# Mutating a nanobody against a Bacillaceae glutaredoxin domain-containing protein

Target, a glutaredoxin domain-containing protein from Bacillaceae: MSKKDVLIYISSNCQRNNRLLDQLDEWDINYEKKNVTENPEYMKELQGKGIFGTPVTFIDGEPILGMQKSKLKHALGIGKQSFGKN

Starting nanobody, numbered sequentially: QVQLVESGGGLVQAGGSLRLSCAASESISGFYLMGWFRQAPGPEREFVATIMLGSGITYYRNSVKGRFTISRDNAKNTVYLQMNNMKPEDTAVYYCAALGDPNKMRRSDFDYWGQGTQVTVSS

In silico complex, binder last:
Amino acid sequence: MSKKDVLIYISSNCQRNNRLLDQLDEWDINYEKKNVTENPEYMKELQGKGIFGTPVTFIDGEPILGMQKSKLKHALGIGKQSFGKN
Amino acid sequence: QVQLVESGGGLVQAGGSLRLSCAASESISGFYLMGWFRQAPGPEREFVATIMLGSGITYYRNSVKGRFTISRDNAKNTVYLQMNNMKPEDTAVYYCAALGDPNKMRRSDFDYWGQGTQVTVSS
């Protein structure tokens, strides 16, 4: 499994965002997070990319919108090997 | 098909207020995201505000934050934009938009658009 640059934009007080972070933690993924509620500059970054909500996960600069577990697994390279990793 | 109808546009003096309404032909509780975009002079429709209809979480363009408020009334299938302390640069055609898929969030992903309502702010 190759290392990927993972960046996730989240909002405060959103259970869906917390579930996504928990899932990444269960997969042992290193990620950087940007909270758009705490820092308006982060929402401006998303708006500049034409994205108007959260959560959004960027893997090597390519966005995956929402909580698309199968897409995340595929992009992170953990699909067929998930049984061997935990 | 879902239809969105905007109302509440008009002429207002700088510093004034307007409230836009967007009535949906079906229940808005089934949408993931609804919001307002505006067409000012220039090539693109610009984002103004969105609301995630399940959670109530709202997002705003920085230039309107603190002046505009997006809200909803599920019983009336309506989303509102309260615009306070309006400025000439807020002059635009305002469009309501709705998006049903919770895994989409881009302008091009909005499935339903209203026909727009003109807002003009005089100095």

All structures and binding outcomes here were predicted by computer, and none was measured experimentally.

## G to D at position 54, Y to I at position 59, R to L at position 107

This mutant came out far ahead in the prediction and became the reference. The starting nanobody had no reliable placement on the target. Now D54 in CDR2 lay against target C14 and formed a salt bridge with R16, while I59 packed against target M43, Q47 and F52. L107 in CDR3 also met target F52. Charge pairing and hydrophobic packing plausibly both helped, though no mutation was tested alone.

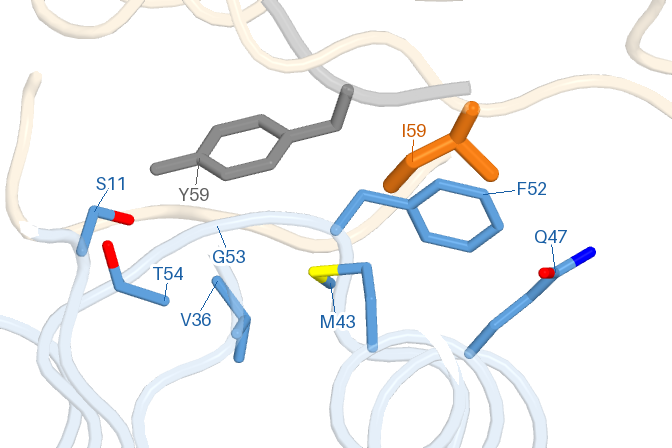
Y to I at position 59 near target M43, Q47 and F52, with the old side chain gray, the new one orange and target residues blue. Only one of the repeated predictions is pictured each time, with dashes for its possible hydrogen bonds; some don't hold up in repeat predictions, and the text doesn't count them.

## L to I at position 33, S to G at position 55, M to L at position 105

The prediction put this mutant far behind. Position 33 in CDR1 still only grazed the target, and G55 in CDR2 lost serine's faint contacts. L105 kept the backbone hydrogen bond to target F52 but lacked methionine's packing against target I51 and P55. Binder I59 also lost target Q47, so poorer packing may have contributed.

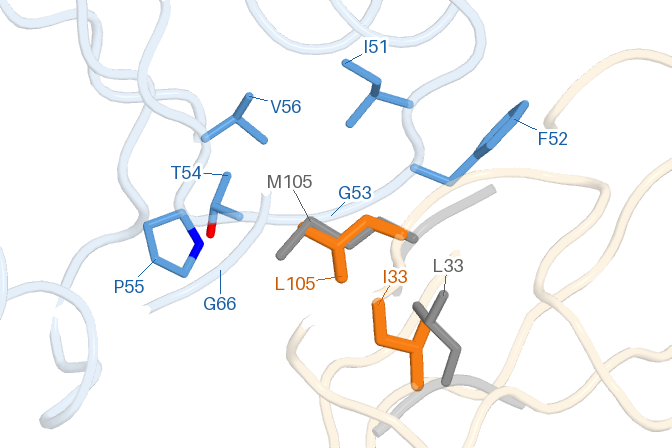
M to L at position 105 and L to I at position 33, near target I51, F52, G53 and P55.

## D to S at position 54, S to L at position 55, N to A at position 103, R to E at position 106

These mutations came out far behind in the prediction, with no dependable binding mode. Serine could not replace the salt bridge to target R16. In CDR3, N103 and R106 had hydrogen-bonded to the target backbone at M67 and K49, respectively, and neither replacement side chain could donate such a bond.

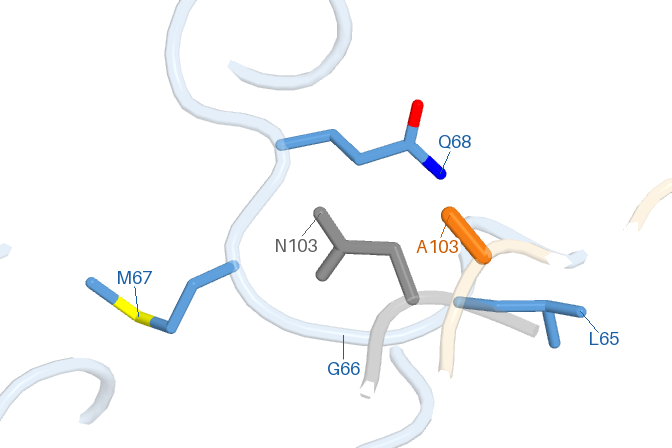
N to A at position 103, laid onto the reference pose near target M67 and Q68.

## N to D at position 103, M to K at position 105, R to A at position 106, F to L at position 110

This mutant also fell far behind in the prediction and could not be placed reliably. It removed the side-chain donors at binder positions 103 and 106 and put a charge where M105 had packed against target I51, P55 and L65. Binder F110 had made no lasting contact.

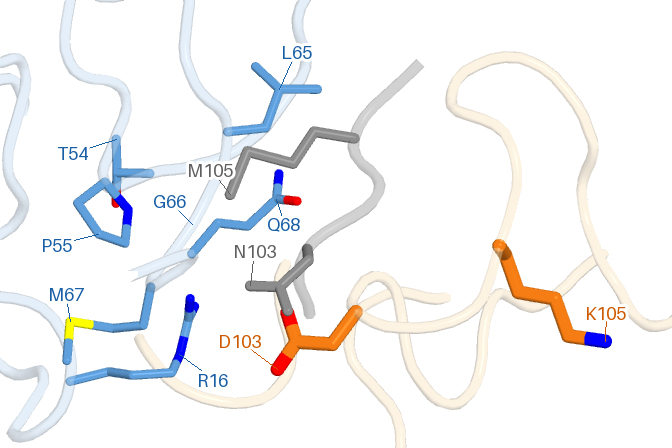
M to K at position 105 and N to D at position 103, laid onto the reference pose near target P55, L65 and M67.

## Y to L at position 32, L to F at position 33, M to H at position 52

The reference stayed far ahead in the prediction, and the mutant's placement was uncertain. Y32 in CDR1 had hydrogen-bonded to the backbone of target T54, probably through a hydroxyl that leucine lacks. Rings at binder positions 33 and 52 may also have fitted poorly where L33 had grazed target F52 and M52 had packed against target M43 and G53.

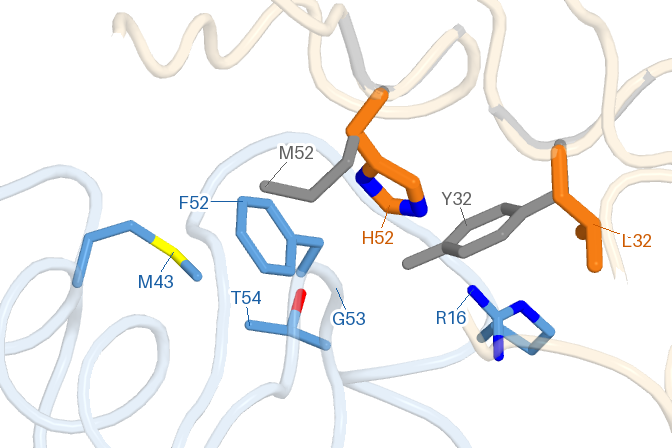
M to H at position 52 and Y to L at position 32, laid onto the reference pose near target M43, G53 and T54.

## N to D at position 103, M to Y at position 105, D to E at position 109

This combination came out far behind in the prediction, without a settled pose. Aspartate again lacked asparagine's donor for the backbone of target M67, and a rigid tyrosine may have been too bulky for the site M105 had filled. Binder D109 had not engaged the target consistently.

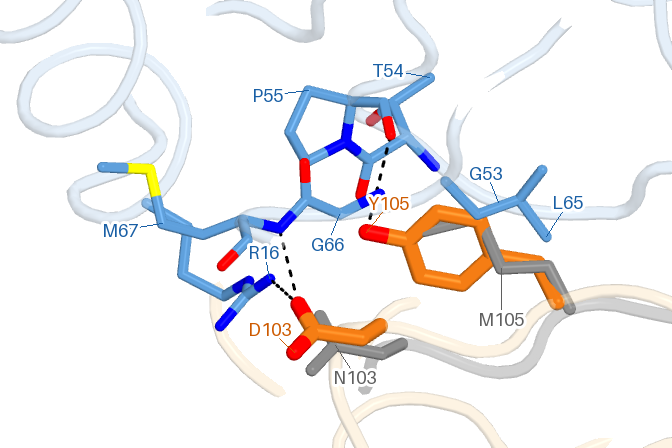
M to Y at position 105 and N to D at position 103, near target P55, L65 and M67.

## S to G at position 55, M to L at position 105

The pair finished far behind in the prediction, even with binder L33 left intact. G55 still brushed target N13, L105 kept methionine's contacts except target P55, and binder Y32 shifted its packing from target G53 to R16. These modest differences did not explain so large a drop.

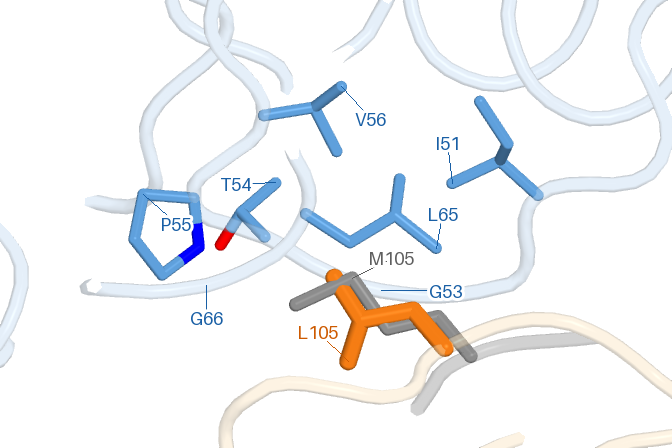
M to L at position 105, near target I51, G53, P55 and L65.

## P to D at position 102, M to K at position 105

The prediction left this mutant far behind, with no trustworthy placement. P102 in CDR3 had packed against target R16 and hydrogen-bonded to it through its own backbone. Aspartate offered a complementary charge but gave up proline's rigidity, while lysine again brought charge to a largely nonpolar site.

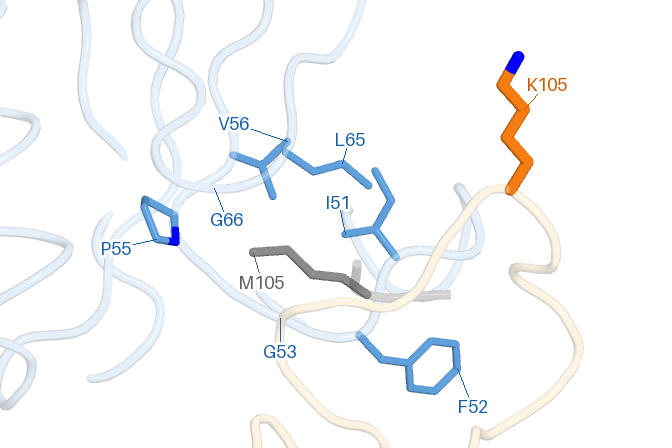
M to K at position 105, laid onto the reference pose near target I51, F52, P55 and L65.

## I to Y at position 59, R to A at position 106

Far behind in the prediction, this mutant likewise had no reliable pose. It restored the starting tyrosine, which may have fitted less well than isoleucine among target M43, Q47 and F52. It also removed the arginine that had bonded to the backbone of target K49.

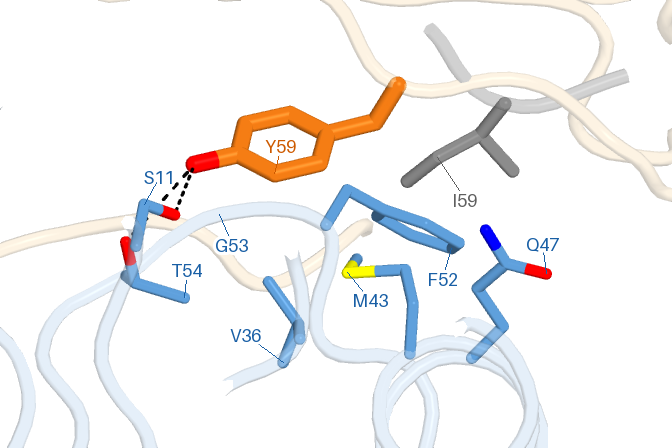
I to Y at position 59, near target M43, Q47 and F52.

## I to F at position 57, I to H at position 59, P to D at position 102

These changes came out far behind in the prediction and left the binding mode unresolved. Rings replaced binder I57, which had rested on target T37, and I59, which had met target M43, Q47 and F52. A poorer fit there or the loss of proline beside target R16 could have been responsible.

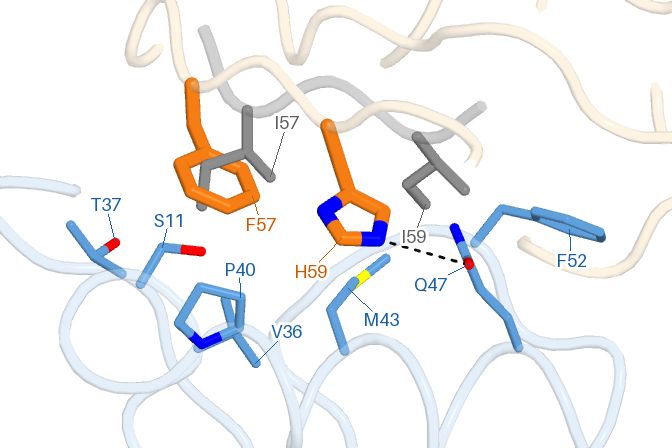
I to H at position 59 and I to F at position 57, near target T37, M43, Q47 and F52.

## L to I at position 33, M to Q at position 52, I to L at position 57, M to L at position 105

This mutant came out ahead in the prediction and became the reference. Binder Q52 traded methionine's packing against target M43 and G53 for a hydrogen bond to the backbone of target T54. L57 packed against target V36 in place of T37. I33 still only grazed the target, and L105 again lacked target P55.

Because I33 and L105 had appeared together in a losing mutant, the new polar bond or the aliphatic contact with V36 seemed the likelier benefit. That earlier mutant had also carried G55, however, so the comparison isolated neither.

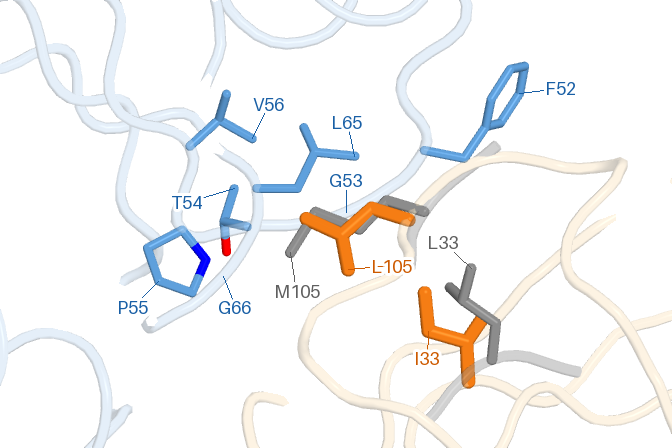
M to L at position 105 and L to I at position 33, near target F52, G53, T54 and L65.

## Y to L at position 32, D to A at position 54

Against the new reference, this mutant came out far behind in the prediction and had no dependable placement. Binder Y32 had packed against target R16 and bonded to the backbone of T54, while D54 had paired with R16's charge. Neither nonpolar side chain could supply those polar interactions.

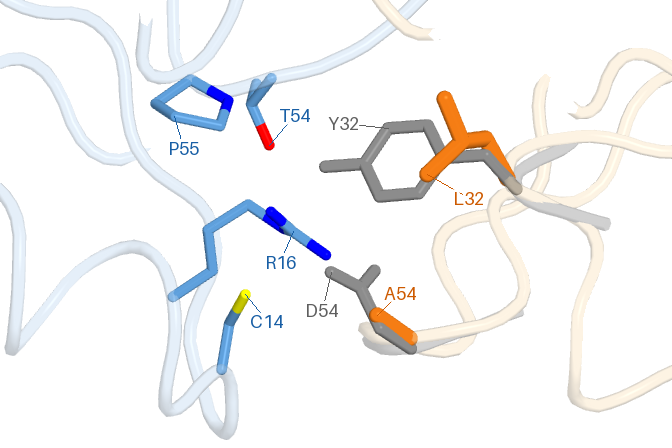
Y to L at position 32 and D to A at position 54, laid onto the reference pose near target R16 and T54.

## I to K at position 33, N to P at position 103, L to D at position 107

The prediction placed this mutant far behind, with its pose uncertain. Charges replaced binder I33 and L107, both beside the hydrophobic ring of target F52. Proline could not donate the hydrogen bond that N103 had made to target M67, and may also have distorted CDR3.

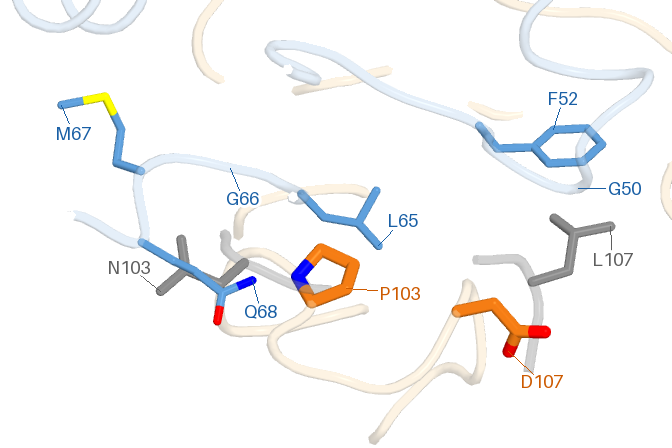
N to P at position 103 and L to D at position 107, laid onto the reference pose near target F52, M67 and Q68.

## S to G at position 55, G to S at position 100

This pair came out ahead in the prediction and became the reference. Binder S55 had packed against target C14, whereas G55 only skimmed S12, N13 and C14. Position 100 in CDR3 made no lasting contact with either residue in place.

Nearby, binder D54 lost its salt bridge but gained packing against target C14 and a hydrogen bond to the backbone of Q15. Binder Q52 added a bond to target T54, and L105 lost target I51. Glycine may have let CDR2 settle differently, but it had also appeared in two losing mutants, so any benefit probably depended on the surrounding sequence.

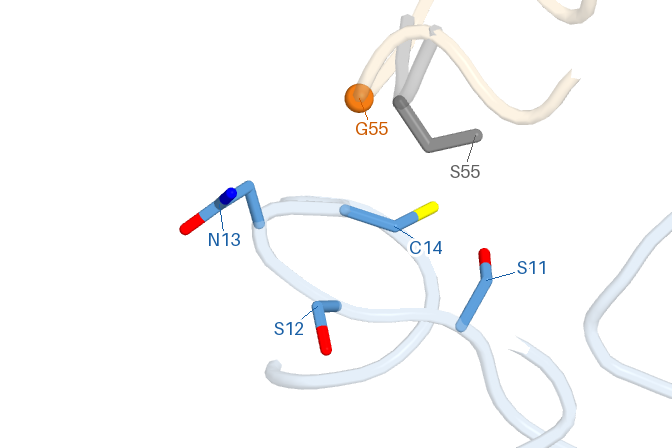
S to G at position 55, near target S11, S12, N13 and C14.

## L to K at position 105, R to E at position 106

This mutant came out far behind in the prediction. K105 kept leucine's contacts, added packing against target I51 and P55, and hydrogen-bonded to the backbone of P55. E106, however, lost arginine's bonds to the backbone of target K49 and G50. Binder Y32 and D54 also lost packing against target R16 and Q15, respectively. These losses, or the cost of burying lysine's charge, may have outweighed the added contacts.

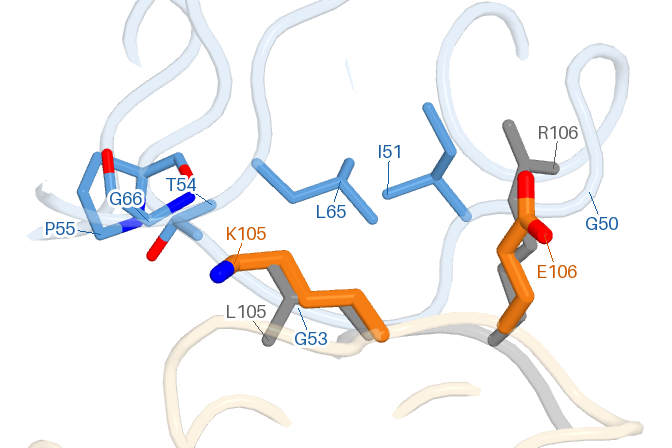
L to K at position 105 and R to E at position 106, near target G50, I51, P55 and L65.

## N to E at position 103, R to S at position 106

In the prediction, this mutant came out behind. E103 still packed against target Q68 but lost the backbone bond to M67. The short S106 only brushed target G50, without arginine's bonds to K49 and G50. Both losses were consistent with the target's backbone carbonyls needing donors that could reach them.

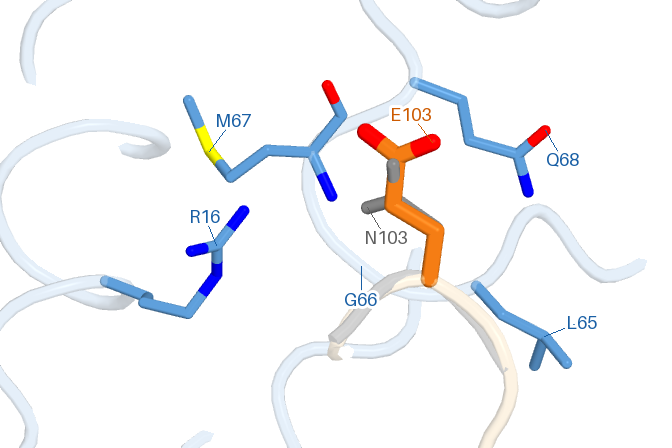
N to E at position 103, near target M67 and Q68.

## The final design and what the target favors

The best design, far ahead of the start in the prediction and confidently placed, was the last reference: QVQLVESGGGLVQAGGSLRLSCAASESISGFYIMGWFRQAPGPEREFVATIQLDGGLTIYRNSVKGRFTISRDNAKNTVYLQMNNMKPEDTAVYYCAALSDPNKLRLSDFDYWGQGTQVTVSS

It carried I33, Q52, D54, G55, L57, I59, S100, L105 and L107 as its mutations.

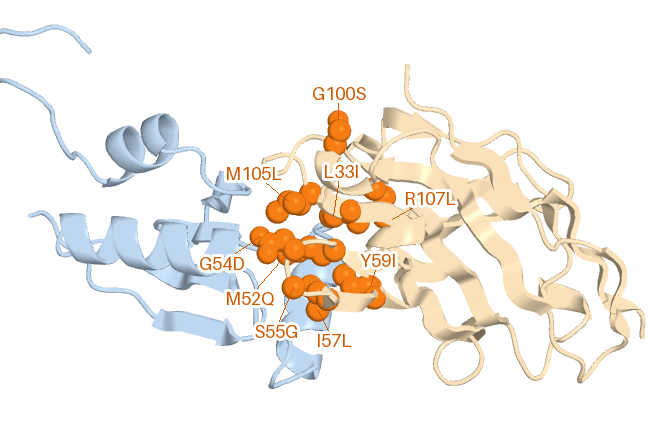
The whole final complex, with the target pale blue, the binder pale orange and side chains that differ from the start as orange spheres.

The predictions favored hydrophobic packing around the target's I51 to P55 loop. Binder I59, L107 and framework F47 met target F52, while L105 bonded to its backbone and packed against target G53, T54 and L65. Methionine also served at position 105. Binder L57 covered target S11 and V36.

Around this packing, the predictions favored polar partners for the target's backbone: binder Y32 and Q52 for T54, N103 for M67, and the long R106 for K49 and G50. Binder D54 bonded to the backbone of target Q15 and R16, at a helix start that plausibly suited its negative charge, and P102 packed against R16.

The predictions argued against removing these polar groups or P102, placing rings at binder positions 57, 59 or 105, and putting charges at 33, 105 or 107. Since every mutant combined several mutations, these preferences remained inferences about the individual positions.